The target is the small subunit of 3-isopropylmalate dehydratase from Mycobacteriales.

Target sequence: MQKVTSHRGTAIALTQSNIDTDQIIPARHCLTTKRSGFAPHLFSRWRLDPNFALNDPNRSEATVLVGGANFGTGSSREHAVWALQDWGFAVVIAPSFGDIFYTNCGRAGLLPIRLAPDSHAQLVDDVLNDPQLQIQVDLLEYSVEWSGRREPLLIDADLRRRFIEGLDDIDLTLAYDQVIADFEKKHARIPMTRK

Starting nanobody, numbered sequentially rather than by an antibody scheme: EVQLQESGGGLVQAGGSLRLSCAASGRGVSSLVLGWFRQAPGKEREFVAEIQMSDSSTYYADSVKGRFTISRDNAKNTVYLQMNSLKPEDTAVYYCAARRVFRRGFDYWGQGTQVTVSS

Folding the sequences together gives this model.
């Protein structure tokens, strides 16, 4: 089977900072024993507003979510990630993420990447102006591309390897060593700005 | 959620051709990888081919490379497997399957369609 290292799609932008997991999926929807069927509950309180971005029929096929800073903060329910996936998202792009949400994305295979603030702001503006804007995410090239722009994507080295090799790759635990840990320490210099 | 329906199986002579179809329904098909597996009697299910719905990139098992082509209909969530130069060893139940782009495990499966290649 092919290792998937890139994704291309259109996007929805949610520019509010500190979007929490209860806003993503209210807790009352997390009691089911099913692992799917969460799309109807995604942002269910906010989707009551007909002007909410997920209600835009021009963006119904979007697979990239562009979120604000500290996306997925709050309680650590895996259901928030599952609801995003069930809606059709493969990638979430934000300046920063809640720590547990970020970890849960890795487990579920929802790709969480960061952009530097200026690049993120430009992406938000371009997404808001064009519902059909195509965004290319490439893990091998460490890039996000749109409208002829090419910006570095930011992702922890261990997480990148998990996505490139697939989530059920037992060999990832055997390949983890001191050299990889040293690179992760060196490359994890950006302070988290949550709270 | 995601549901898969195969069609197009049947009986064909060796050296012949057959086209399988897989119709996908449900939200988020464009963020999936769709593919084909097959299982001959008494054998384990084996990978045949897959296509990433977002960019149409393809991957094939060595046993079918050059003979089988996977493709998709951009206007429909439908994937095709064109099988040419068929051999008796291609006889199997063919299953459509789907996975999320960054996962290796296939979580969604069709019911299967029989392909029989006579000598």
């Amino acid at each position: 089977m092919q290792k998937v290292t890139s994704h291309r799609g259109t996007a929805i932008a949610l520019t509010q900072s500190n979007i929490d997991t209860d806003q993503i999926i209210p807790a009352r929807h997390c009691l089911t024993t099913k692992r799917s069927g969460f799309a109807p509950h995604l942002f269910s309180r906010w989707r009551l507003d007909p002007n909410f971005a997920l209600n835009d029929p021009n963006r119904s096929e979007a697979t990239v979510l562009v979120g604000g800073a500290n996306f997925g903060t709050g309680s650590s329910r895996e259901h928030a990630v599952w609801a995003l996936q069930d809606w059709g998202f493969a990638v979430v792009i934000a300046p920063s993420f809640g720590d547990i949400f970020y970890t849960n994305c890795g487990r579920a295979g929802l790709l969480p990447i960061r952009l530097a603030p200026d690049s993120h702001a430009q992406l938000v503006d371009d997404v808001l102006n064009d519902p059909q804007l195509q965004i290319q995410v490439d893990l091998l090239e460490y890039s996000v591309e749109w409208s002829g722009r090419r910006e570095p994507l930011l992702i922890d080295a261990d997480l990148r390897r998990r996505f490139i090799e697939g989530l059920d790759d037992i060999d990832l635990t055997l390949a983890y060593d001191q050299v990889i840990a040293d690179f992760e320490k060196k490359h994890a210099r950006i302070p988290m700005t949550r709270k | 959620e995601v549901q898969l329906q195969e069609s197009g199986g049947g009986l064909v002579q060796a050296g012949g051709s057959l086209r399988l179809s897989c119709a996908a329904s449900g939200r988020g098909v464009s963020s999936l990888v769709l593919g084909w597996f097959r299982q001959a009697p008494g054998k384990e299910r084996e990978f045949v081919a897959e296509i990433q719905m977002s960019d149409s990139s393809t991957y094939y098992a060595d046993s079918v490379k050059g003979r089988f082509t996977i493709s998709r209909d951009n206007a429909k969530n439908t994937v095709y497997l064109q099988m040419n130069s068929l051999k008796p060893e291609d006889t199997a139940v063919y299953y459509c399957a789907a996975r999320r782009v960054f996962r290796r495990g296939f979580d969604y499966w069709g019911q299967g369609t029989q392909v029989t290649v006579s000598s």

All structures, and all judgments of how a substitution affects binding, are computed rather than measured.

## Variant 1: R27Y/R100L

R27Y/R100L scores far below the starting design. In the original binder, R27 of CDR1 lies against target W87, while R100 of CDR3 hydrogen-bonds to the backbone of target Q85 and forms a salt bridge with D86. Leucine can supply neither polar interaction, a plausible cost, but the variant has no reliable pose and either substitution could be responsible.

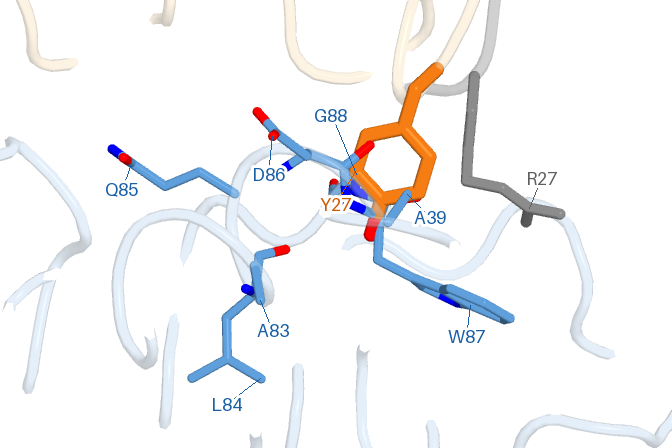
R27Y laid onto the earlier pose, with the old side chain gray, the new one orange and target residues, including A39 and W87, blue. Here and below, any dashes link polar atoms that lie close in one sampled model; some don't hold up in repeat predictions, and the text doesn't count them.

## Variant 2: T58I

T58I leaves predicted binding about the same and is not retained. Both threonine and isoleucine at this CDR2 position merely graze target Q2, so the hydroxyl appears to contribute little.

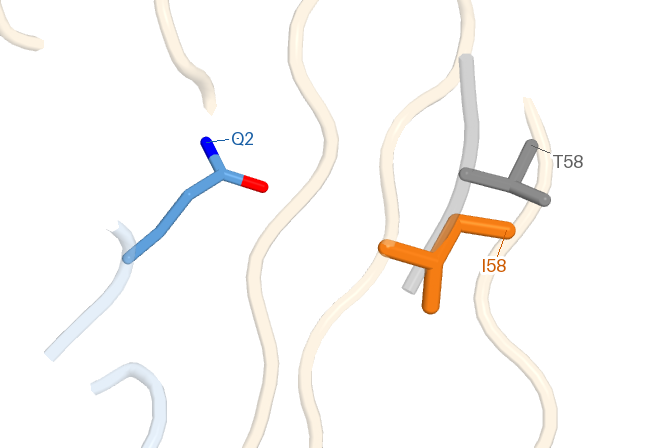
T58I beside target Q2.

## Variant 3: S31Q

S31Q is expected to reduce affinity sharply. The CDR1 serine rests against target T63 and hydrogen-bonds to the backbone of G88. Glutamine keeps T63 but reaches target H7 and bonds to the backbone of R8 instead. The pose shifts, new hydrogen bonds form elsewhere, and binder F47 loses target M1. The longer side chain may fit only by displacing the binder.

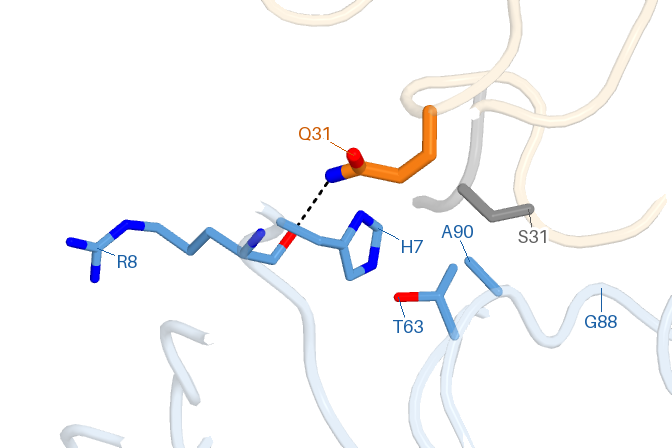
S31Q among target H7, R8, T63 and G88.

## Variant 4: R27I

With R27I, predicted binding is weaker. Isoleucine preserves the contact with target W87 and adds A39. Elsewhere, binder S30 gains a hydrogen bond to target E61, while binder E50 loses its contact with target M1. Arginine's flat, cationic end may suit the tryptophan better than a branched hydrocarbon does, although the contacts do not clearly explain the decline.

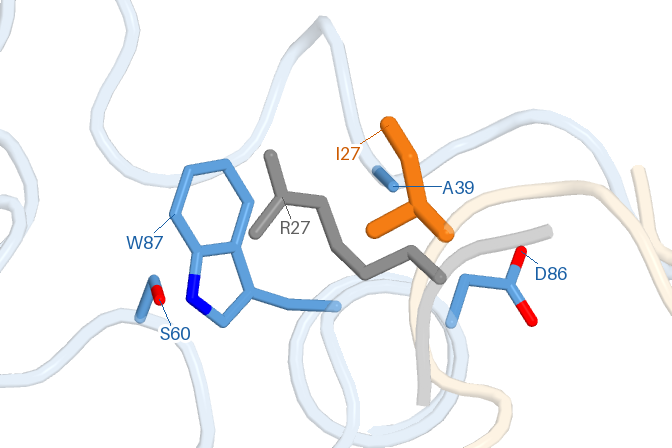
R27I near target A39 and W87.

## Variant 5: R104N

R104N is expected to enhance affinity, and this variant becomes the working design. The CDR3 arginine bonds to the backbone of target E165 but sits close to the positive charge of target K3. Asparagine stays against target G166 and bonds to its backbone, probably relieving repulsion while still satisfying a polar site. Binder D107 also gains a salt bridge with target R35, though binder F47 loses target M1.

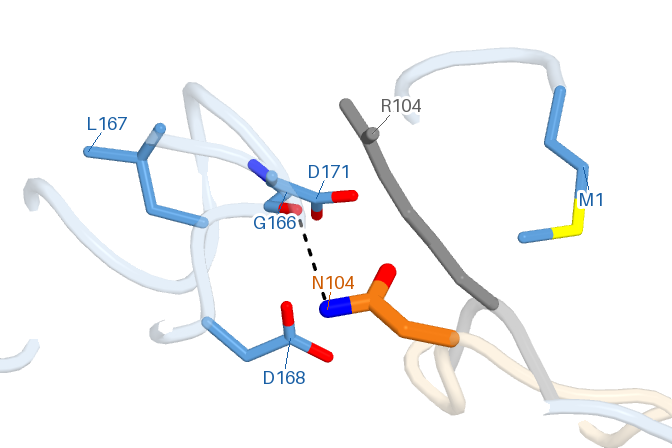
R104N near target G166, L167 and D168, with the old binder laid onto the new pose.

## Variant 6: G28S/D107E

The G28S/D107E variant is expected to be a much weaker binder than the working design. Binder G28 lies loosely alongside target residues S60 to T63, and binder D107 pairs with target R35. Serine could restrict the CDR1 backbone, or the longer glutamate could misplace the CDR3 charge. No dependable model of the complex emerges to distinguish these possibilities.

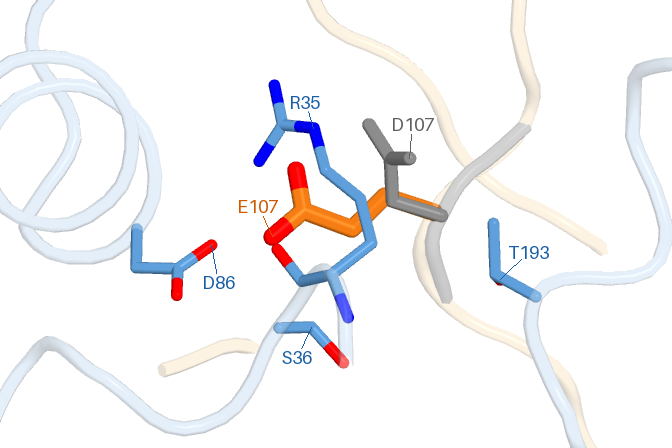
D107E laid onto the earlier pose, near target R35 and S36.

## Variant 7: S30Q/D107Y

S30Q/D107Y scores far below the working design. S30 in CDR1 only brushes target H7 and T63, whereas tyrosine at binder position 107 removes the charge that pairs with target R35. Loss of that salt bridge and added bulk in CDR1 are both possible causes, but the variant cannot be placed with confidence.

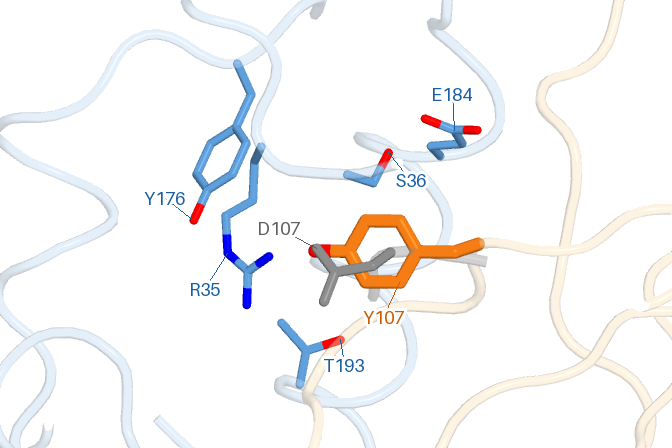
D107Y with target R35, S36 and Y176.

## Variant 8: Y59T/R100L

Predicted binding is weaker with Y59T/R100L. The ring of Y59 in CDR2 covers target M1 and Q2, while the smaller threonine scarcely reaches Q2. Leucine at binder position 100 still meets target Q85, but gives up arginine's hydrogen bond to that backbone and its contact with G88. Either loss could explain the result, and new contacts with target D86 and D168 apparently do not compensate.

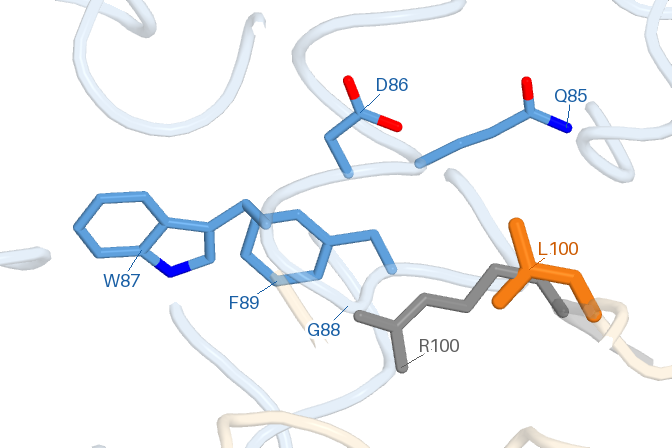
R100L beside target Q85, D86 and G88.

## Variant 9: S31A/R103V

S31A/R103V scores above the working design, and both substitutions are carried forward with R104N. Alanine keeps the contact with target T63 without serine's hydrogen bond to G88. In CDR3, valine removes a positive charge near target R35 and lies lightly against A108, G109 and L167. Binder F47 regains target M1, binder Q52 bonds to the backbone of target S6, and binder S54 meets target R8, although binder R100 loses its bond to target Q85. Reduced repulsion is a reasonable explanation, but neither substitution is tested alone.

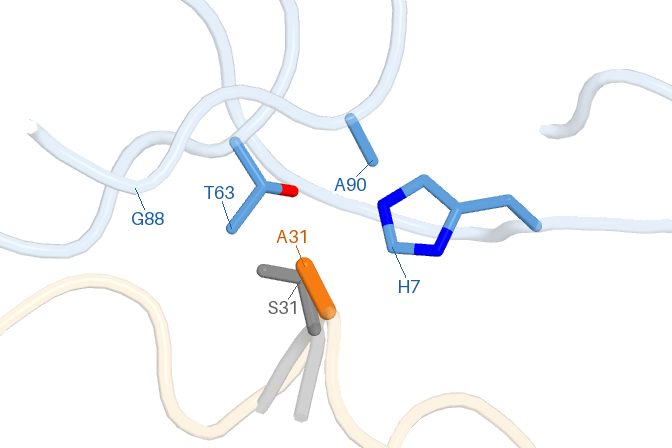
S31A among target H7, T63, G88 and A90.

## Variant 10: R100G

R100G is expected to reduce affinity greatly. In the working design, the arginine leans on target Q85 and forms a salt bridge with D86, despite the nearby positive charge of target R35. Glycine removes the whole side chain, and no trustworthy pose remains. The favorable contacts seem to outweigh the repulsion here, and glycine may also make CDR3 too flexible.

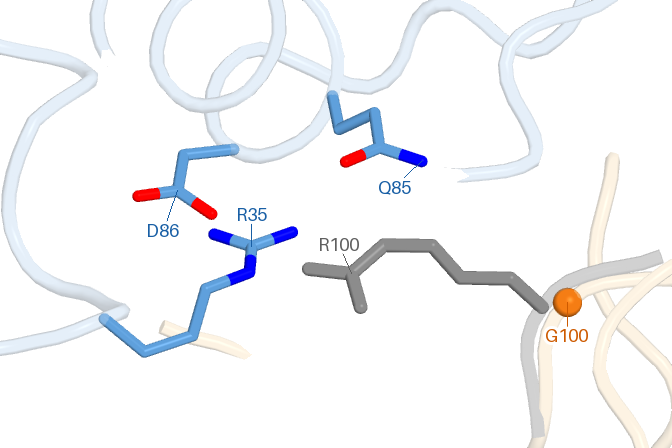
R100G laid onto the earlier pose, with target R35, Q85 and D86.

## Variant 11: D55S/F102W

For D55S/F102W, predicted binding is far weaker. D55 in CDR2 makes only glancing contact with target S6, but F102 in CDR3 nestles among target V4, L111 and F163 and shares a backbone hydrogen bond with L167. Tryptophan may be too large for this hydrophobic site. That remains an inference, since the substitutions come together and the new pose is uncertain.

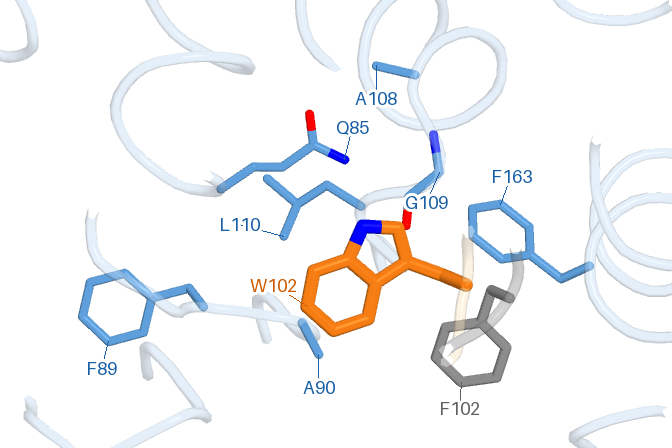
F102W laid onto the earlier pose, near target A90, A108 and F163.

## Variant 12: Y59G/F102V

Y59G/F102V is expected to give a much weaker binder, and the complex cannot be modelled reliably. Glycine removes the ring that covers target M1 and Q2, while valine is probably too short to span target V4, L111 and F163 as phenylalanine does. Aromatic surface disappears from both sites, so the cost cannot be assigned to either one.

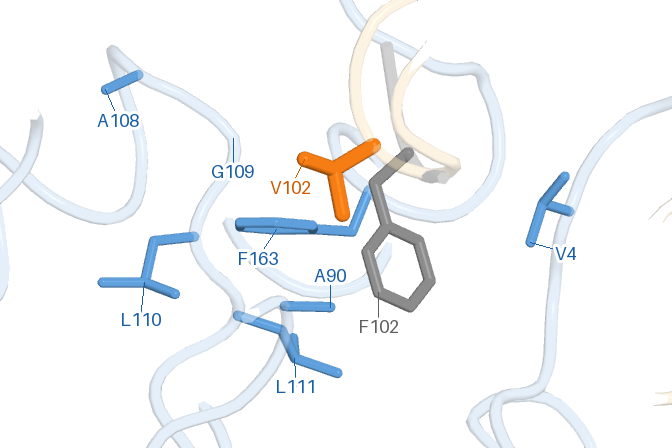
F102V laid onto the earlier pose, among target V4, L111 and F163.

## Variant 13: G105D

G105D scores about level with the working design and is not adopted. The CDR3 glycine only skims target L167, and aspartate finds no stable partner, suggesting that its charge stays in solvent. Binder F102 gains target A90 while binder E50 and S57 lose contacts with target Q2, with little apparent net effect.

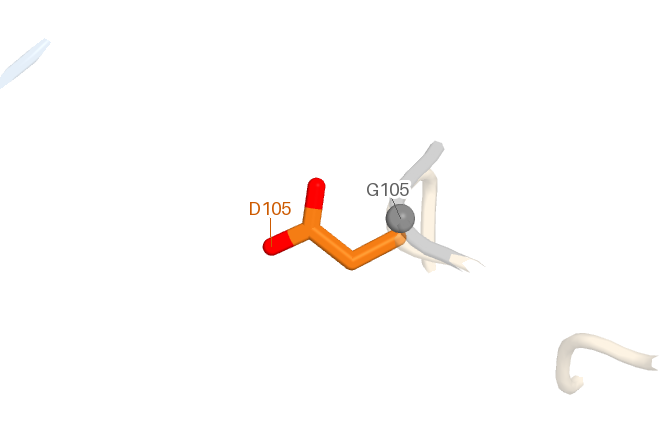
G105D, with no target residue close enough to be drawn.

## Variant 14: S30G/F106Y

Predicted binding is stronger with S30G/F106Y, and both substitutions join the working design. Glycine, like serine, sits at the fringe of target H7 and T63, and the CDR3 tyrosine rests on target M1 as phenylalanine does. Elsewhere, binder R27 comes near the like charge of target R47, and the backbone of binder S57 loses a hydrogen bond to target Q2. These contacts do not explain the gain.

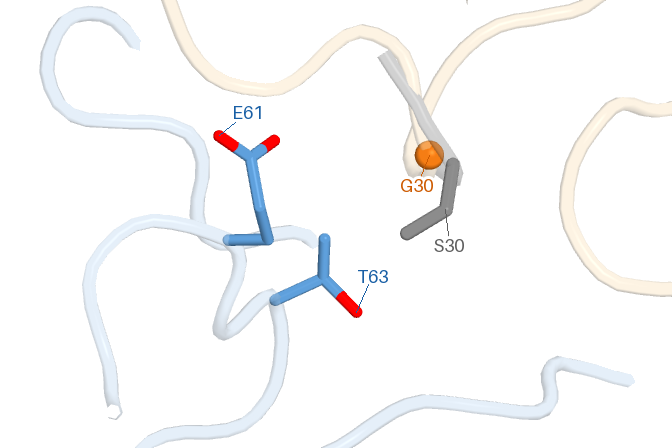
S30G near target E61 and T63.

## Variant 15: A31Q

A31Q scores below the working design. Glutamine retains target T63, adds G88 and bonds to the backbone of Q85, while binder S57 loses its hydrogen bond to target Q2. As with S31Q, new local contacts accompany a poorer prediction, which suggests that this position suits a small side chain.

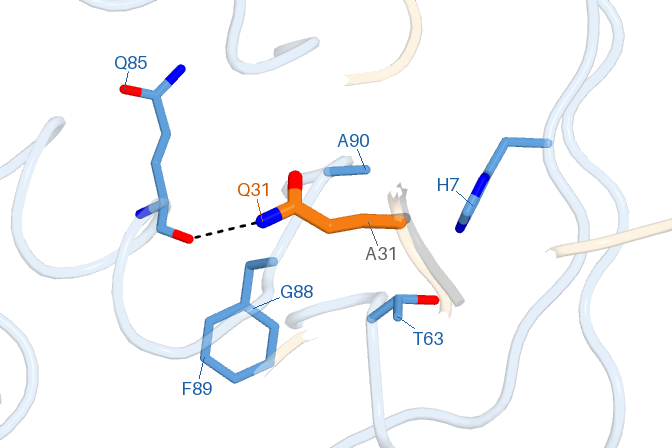
A31Q among target T63, Q85 and G88.

## Variant 16: S54D/R100A

S54D/R100A is expected to reduce affinity severely, leaving no well-defined pose. S54 in CDR2 touches target R8, where an aspartate could in principle form an ion pair. Binder R100 lies against target Q85, now without the D86 salt bridge. The result for R100G makes shortening this arginine the likelier cause, though S54D may contribute.

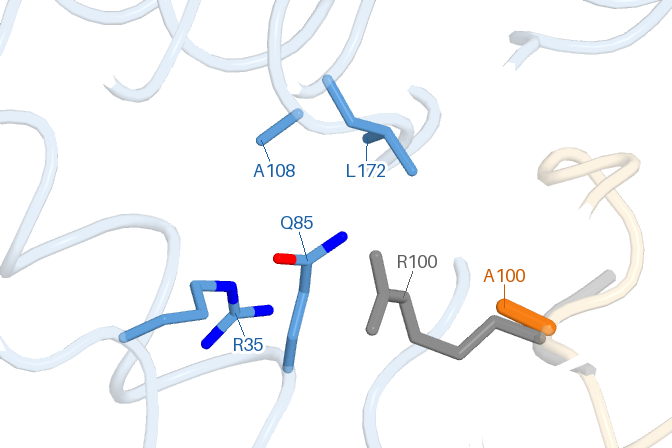
R100A laid onto the earlier pose, near target R35 and Q85.

## Variant 17: G105A

With G105A, expected affinity is essentially unchanged, and the working design keeps glycine. Alanine preserves the marginal contacts with target L167 and D169 and just reaches L172. As with aspartate, there seems to be room for a side chain but little for it to gain.

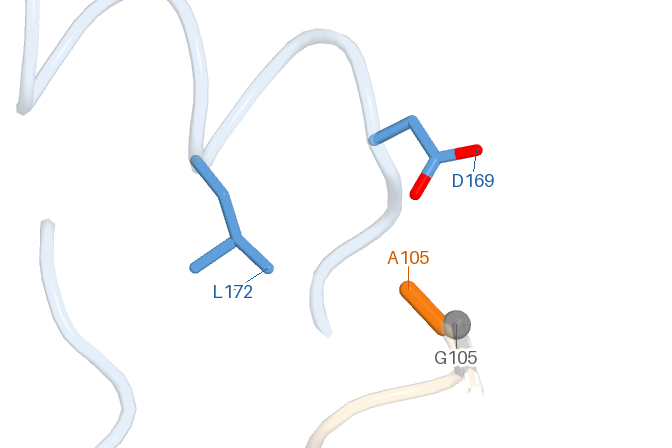
G105A near target D169 and L172.

## Variant 18: T58Y/N104L

The T58Y/N104L variant is expected to be a weaker binder. Tyrosine, like threonine, hardly engages target Q2. Leucine still lies against target G166 and L167 and keeps the main-chain bond to L167, but cannot reproduce asparagine's hydrogen bonds to the backbone of E165 and G166. Since T58I is neutral, these lost bonds are the more probable cause, although T58Y is not tested alone.

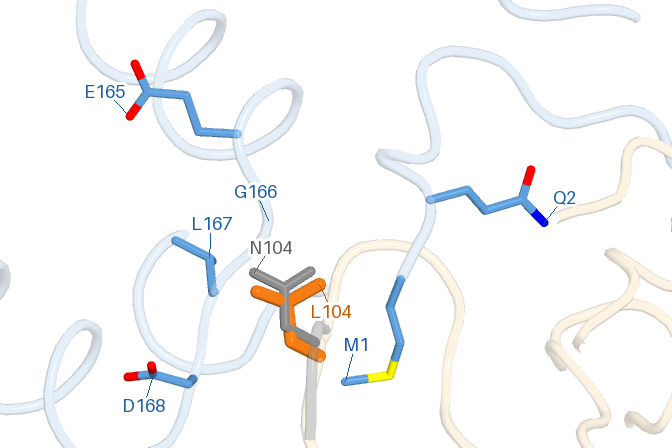
N104L beside target E165, G166 and L167.

## What the predictions favor

The best design is variant 14, which carries S30G/S31A/R103V/R104N/F106Y. It scores far above the starting design, and its interface is predicted with confidence.

Final sequence: EVQLQESGGGLVQAGGSLRLSCAASGRGVGALVLGWFRQAPGKEREFVAEIQMSDSSTYYADSVKGRFTISRDNAKNTVYLQMNSLKPEDTAVYYCAARRVFVNGYDYWGQGTQVTVSS

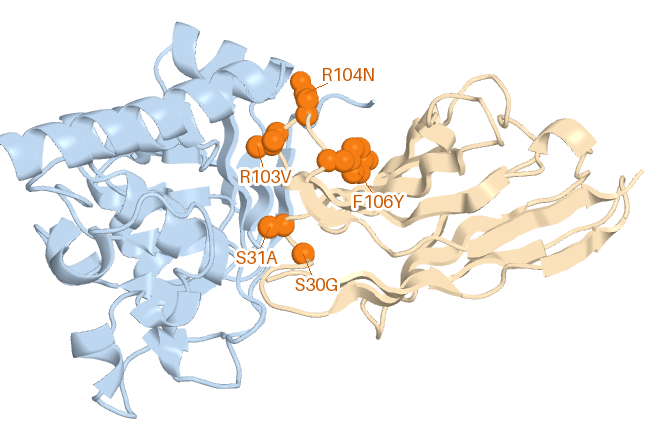
The final complex, with the target pale blue, the binder pale orange and the side chains that differ from the start shown as orange spheres.

The predictions favor a binder that encloses the target's N-terminus with aromatic surfaces and polar groups. Binder F47, E50, Y59 and Y106 surround target M1, binder E50, S57 and R99 hydrogen-bond to target Q2, and binder Q52 and V101 cover target V4. Nearby, binder F102 occupies the hydrophobic site formed by target V4, L111 and F163. Tyrosine at 59 and phenylalanine at 102 appear worth preserving, although that evidence comes from paired substitutions.

In CDR3, charge is best judged position by position. The favored design has a short, neutral hydrogen-bond donor at 104, facing the target backbone at E165 and G166, and an uncharged residue at 103, where arginine approaches target R35. Arginine remains preferred at 100, against target Q85, despite also lying near R35. Every variant that replaces it scores lower, as do both paired variants that replace binder D107.

In CDR1, the predictions favor arginine at 27 beside target W87 and small residues at 30 and 31 near target T63. Peripheral positions 58 and 105 tolerate the single substitutions tried but offer no predicted gain. The changes to avoid are those that lengthen residue 31 to glutamine, shorten residue 100, resize the ring at 102 or remove the polar group at 104, even when the model shows new contacts in exchange.